Interviewer: We have a 94-residue minibinder against a bacterial thioredoxin.

The target: MTEALVGTPISEADFEEKVLKSPVPVLVEVWASECVPCPMMLRHLEPLLRPYLSRIRLFSLDASTQRQLAERFQIRSTPALLVFLNGQLVAHFVHQVDAAHIHERLKALLSEGGK

The starting binder: QYYEAYRGKEGGYISKVRIPKKIGDKMLKLANIKKSEIAHKPQYQLSDDELKIYVIAKRKKPKEYDYFTFKYNLKTNKVELLEKEFFDLKNWRQ

How does it sit?

Designer: Its sheet and loops cover target V36 through H44, with binder Y54, I56, Y67 and F87 supplying nonpolar contacts. Binder W92 lies against target W31, C38, P39 and L42. Binder K63, E85 and R93 form salt bridges with target E34, R43 and E29, respectively. Every structure and binding effect here is a model's prediction, untested by any assay.

Interviewer: What does Y67L+F87L do?

Designer: Predicted affinity falls. Both binder rings rested on target P39, and Y67 also touched M40 and hydrogen-bonded to V36's backbone. Leucine offers neither ring nor hydroxyl, but the mutant's pose is too uncertain to say what happens.

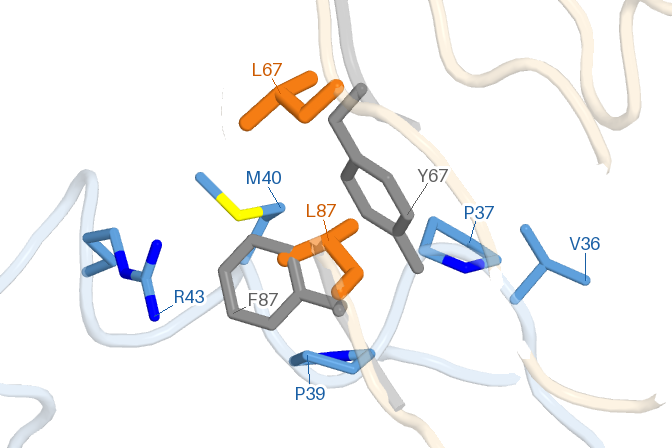
Y67L+F87L near target V36, P39 and M40, with old side chains gray, new ones orange and target residues blue. The close-ups each come from a single predicted structure, whose polar contacts are dashed; the text counts only contacts that most of the models share.

Interviewer: And K63G?

Designer: Predicted affinity is essentially unchanged, so the starting design stays. Glycine gives up this loop's salt bridge with target E34, which appears dispensable.

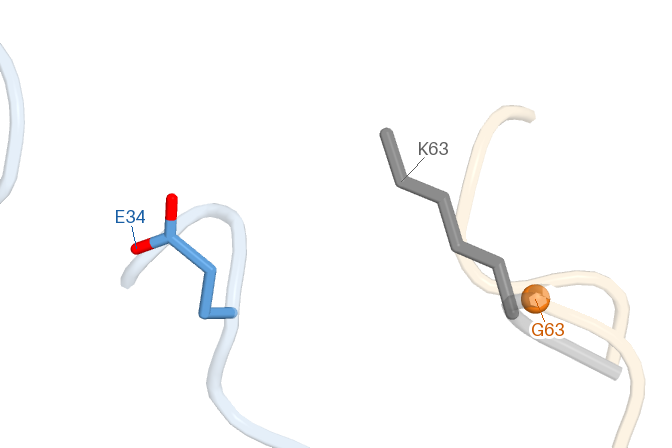
K63G beside target E34.

Interviewer: What about I14S, in the second strand?

Designer: It is predicted to strengthen binding greatly and becomes the current lead. Neither side chain steadily touches the target, yet binder G8 gains a backbone hydrogen bond with target Q96, while binder E10 meets F93 and pairs with R105. The smaller residue may let this edge settle differently.

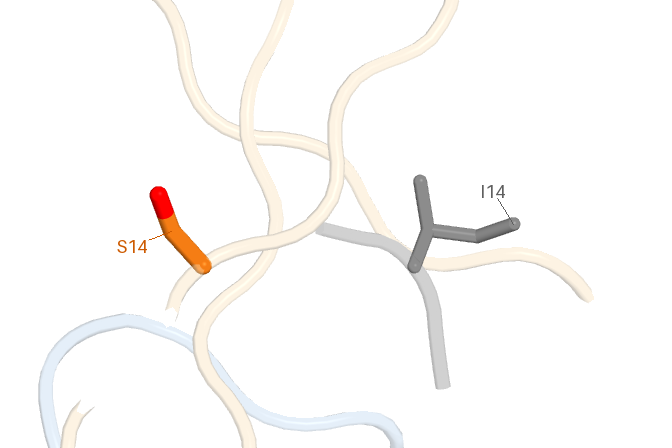
I14S, with the old binder laid onto the new pose and no target residue close enough to draw.

Interviewer: How does E10W+E83Y fare?

Designer: This mutant is predicted to weaken binding. Binder E10 and E83 lose their salt bridges to target R105 and R43, and the neutral rings only graze V94 and R43. Binder G8's backbone bond also disappears. Either mutation could be responsible.

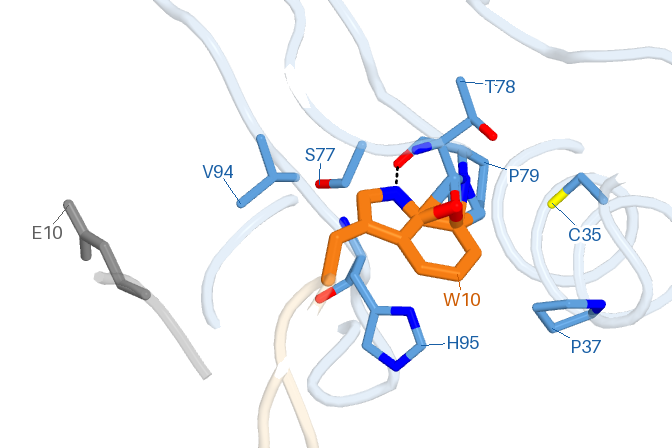
E10W near target V94 and H95, with the old binder laid onto the new pose.

Interviewer: And E10N alone?

Designer: Predicted affinity drops. Asparagine merely brushes target H92 through V94, without the R105 salt bridge, and binder G8 and G11 lose backbone bonds. An acidic side chain may help hold this loop in place.

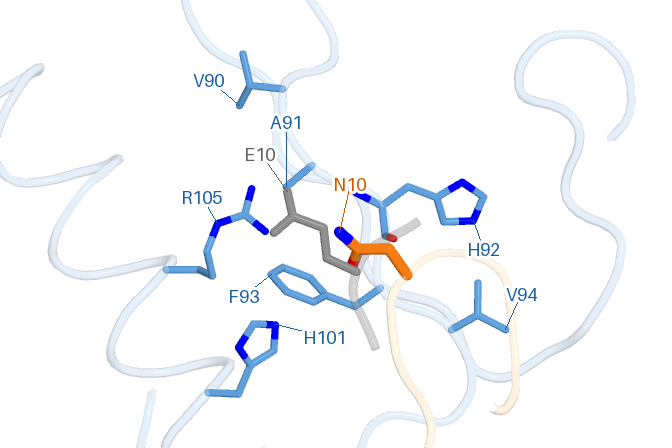
E10N near target H92, F93, V94 and R105.

Interviewer: What happens with Q43S+N91K?

Designer: The pair is predicted to improve binding and joins the current lead. Binder S43 keeps glutamine's contact with target Q96 and adds a hydrogen bond, while binder L89 gains contacts with E34 and C35. Position 91 has no steady partner before or after, but I cannot separate the two contributions.

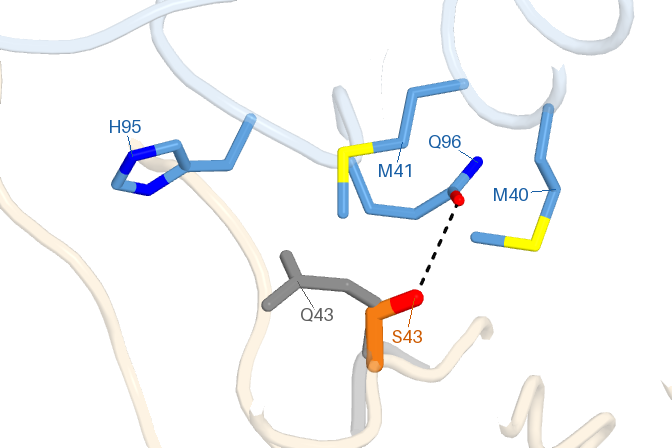
Q43S near target H95 and Q96.

Interviewer: Next, E10F+H40F?

Designer: Predicted affinity falls. Binder F10 still touches target F93 but loses glutamate's hydrogen bond to H101 and salt bridge to R105. Binder F40 meets target P37 as histidine did. The lost polar contacts are a plausible cause, though neither mutation is isolated.

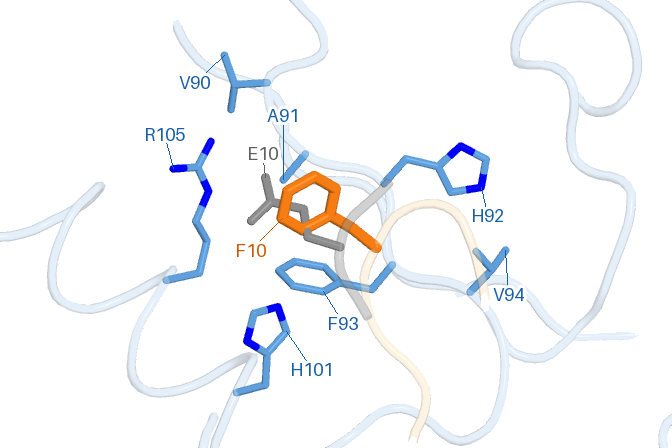
E10F near target F93, H101 and R105.

Interviewer: What does R7H do in the first strand?

Designer: It is predicted to impair binding. Histidine stays against target D98 without arginine's salt bridge, and binder R93 loses its pairing with target E46. Whether charge, shape or those wider shifts matter most is unclear.

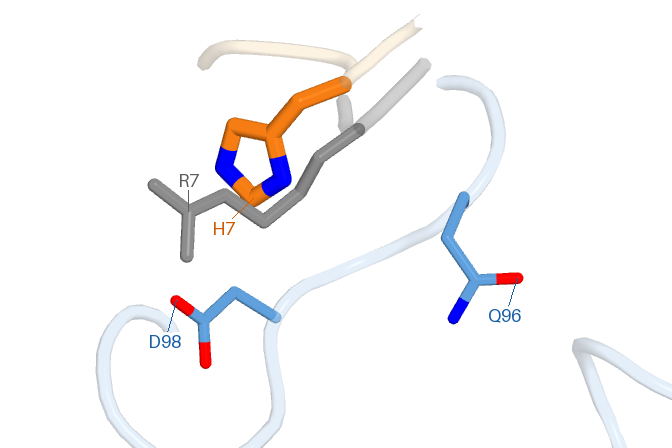
R7H near target Q96 and D98.

Interviewer: And S43I+K63F?

Designer: Predicted affinity declines. Binder I43 cannot make serine's hydrogen bond to target Q96 and only skims P37, M40 and V97. Binder F63 touches target E34 without a salt bridge. Since K63G was tolerated, I suspect isoleucine, though phenylalanine's bulk could matter too.

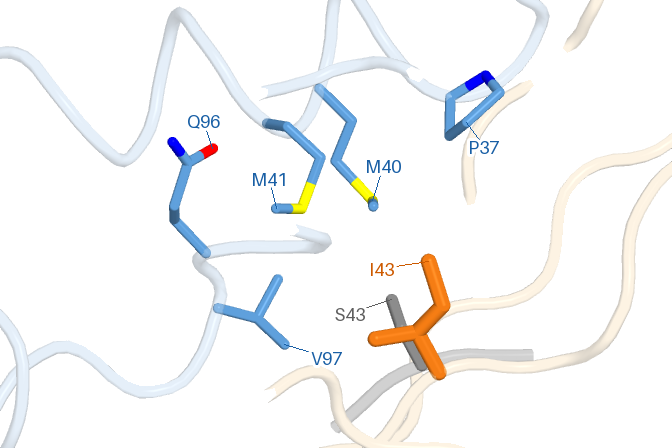
S43I near target P37, M40, Q96 and V97.

Interviewer: How about R7Q+E10D?

Designer: Predicted affinity rises, making this the current lead. Binder Q7 still touches target D98. Binder D10 stays against target A91 and F93, trading the H101 and R105 interactions for a hydrogen bond to H92's backbone. The shorter acid may suit that strand edge, although the mutations came together. Evidently the D98 and R105 salt bridges are not essential, nor is binder S43's hydrogen bond, which also goes.

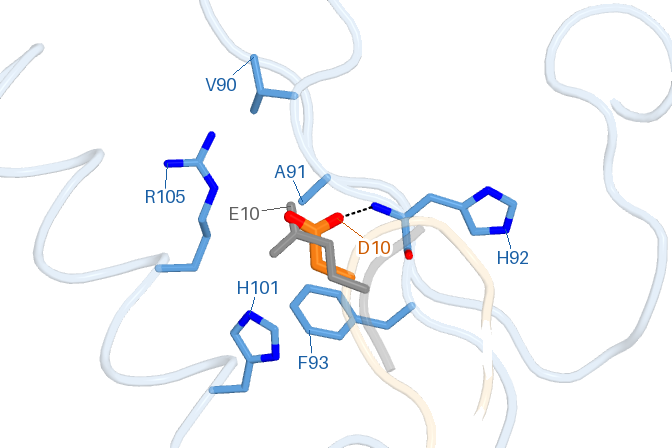
E10D near target A91, H92 and F93.

Interviewer: What about W92Y+R93F, near the binder's end?

Designer: They are predicted to weaken binding sharply. Binder F93 takes over tryptophan's patch on target W31, C38, P39 and L42, while binder Y92 sits against M1 and P39. Arginine's salt bridge to target E29 is gone. The smaller ring probably cannot replace both the indole and that charge pair.

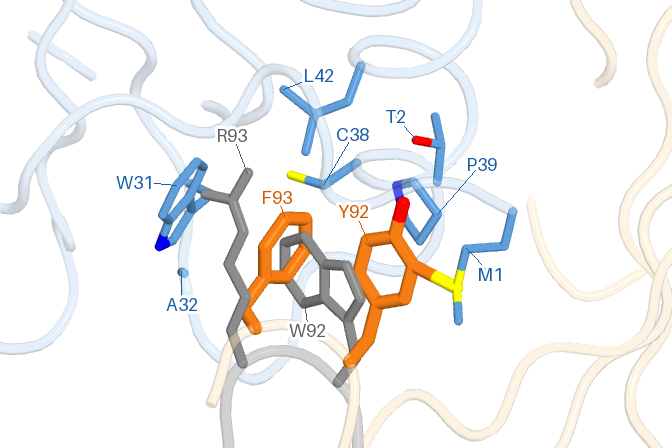
W92Y+R93F near target M1, W31, C38, P39 and L42.

Interviewer: And S14R+Y65W?

Designer: Predicted affinity falls. Binder R14 presses against target H95, which serine only grazed, and binder W65 meets V36 as tyrosine did. The contacts don't explain the decline, though it fits a preference for something small at 14.

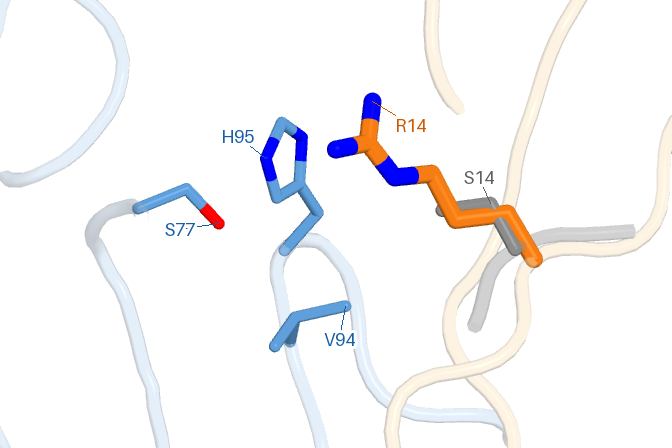
S14R near target V94 and H95.

Interviewer: What comes of K9P+Q45Y?

Designer: A large drop in predicted affinity. Binder P9 touches target V94 and H95 instead of pairing with D98. Binder Y45 rests on target D98 and H101, losing glutamine's hydrogen bonds to the V97 and A99 backbone. Binder D10's bond to target H92 also goes. Proline may distort the strand, or tyrosine may poorly replace the amide.

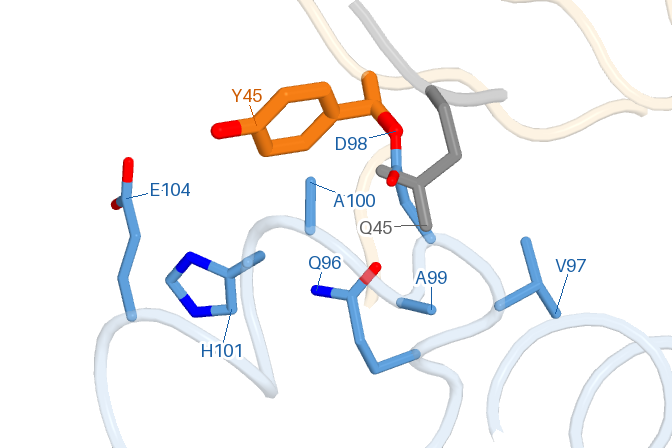
Q45Y near target V97, D98, A99 and H101.

Interviewer: And I56V?

Designer: Removing that one carbon is predicted to impair binding. Binder I56 reached target V36, P37 and M40, whereas valine reaches only V36, probably leaving this nonpolar patch underfilled.

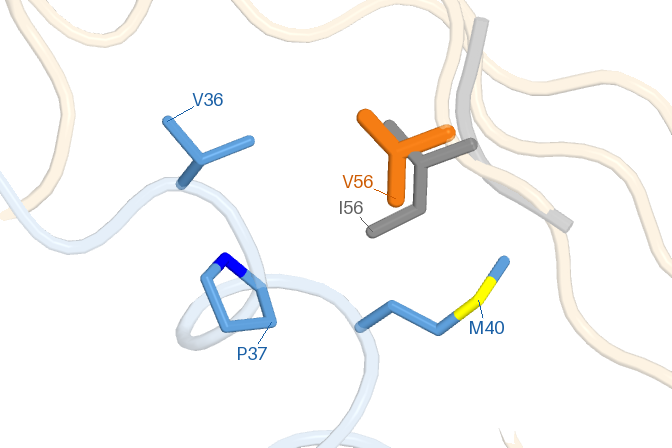
I56V near target V36, P37 and M40.

Interviewer: What does Q7E+E85D do?

Designer: Predicted affinity falls steeply. Binder E7 puts a negative charge beside target D98, and binder D10 and Q45 each lose a bond to the target backbone. Binder D85 keeps the salt bridge to target R43, so repulsion at position 7 is the likelier cause.

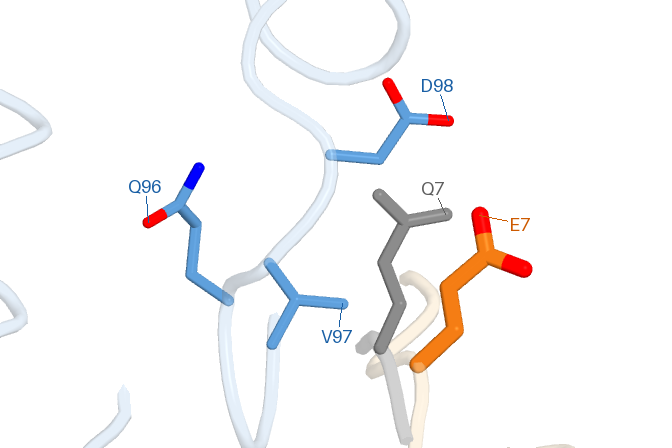
Q7E near target Q96, V97 and D98.

Interviewer: And K41R+F87W?

Designer: This mutant is predicted to weaken binding. Binder R41 hydrogen-bonds to target H95, which lysine hardly reached, and binder W87 keeps phenylalanine's contact with P39. Binder L89 loses target C35, but the contacts offer no clear explanation.

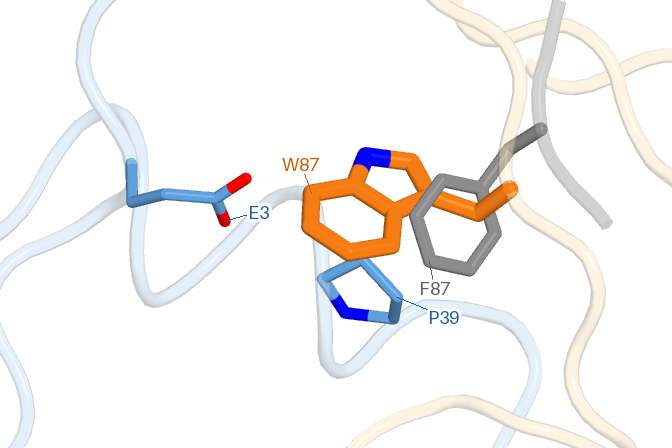
F87W near target E3 and P39.

Interviewer: Which design comes out best?

Designer: The one carrying R7Q+E10D+I14S+Q43S+N91K, with much higher predicted affinity than the start and a confidently modelled interface.

Its sequence: QYYEAYQGKDGGYSSKVRIPKKIGDKMLKLANIKKSEIAHKPSYQLSDDELKIYVIAKRKKPKEYDYFTFKYNLKTNKVELLEKEFFDLKKWRQ

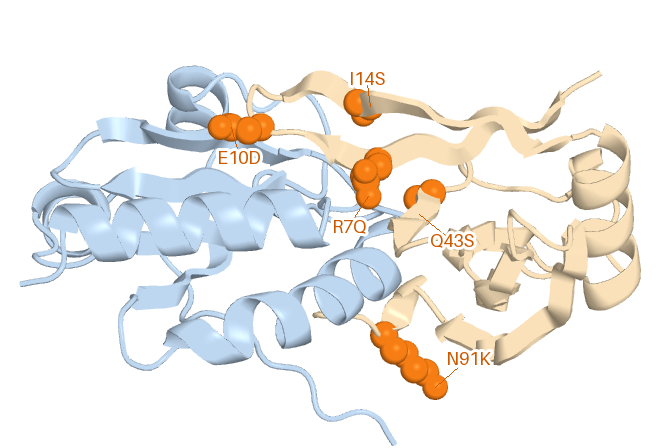
The final complex, with the target pale blue, the binder pale orange and the changed side chains as orange spheres.

Interviewer: So what does this target want from a binder?

Designer: The predictions favor nonpolar cover over target V36 through M40, with isoleucine at binder position 56 and probably the original rings at 67 and 87. They favor keeping binder W92 against target W31 and R93 paired with E29.

Along target H92 through A99, they favor backbone hydrogen bonds from binder G8, G11 and G12, supported by an acid at 10, lysine at 9, glutamine at 7 and 45, and serine at 14 and 43. Several of these preferences rest on paired mutations.

They argue against a negative charge beside target D98, a shorter side chain at binder 56, and replacing polar contacts with bulky rings.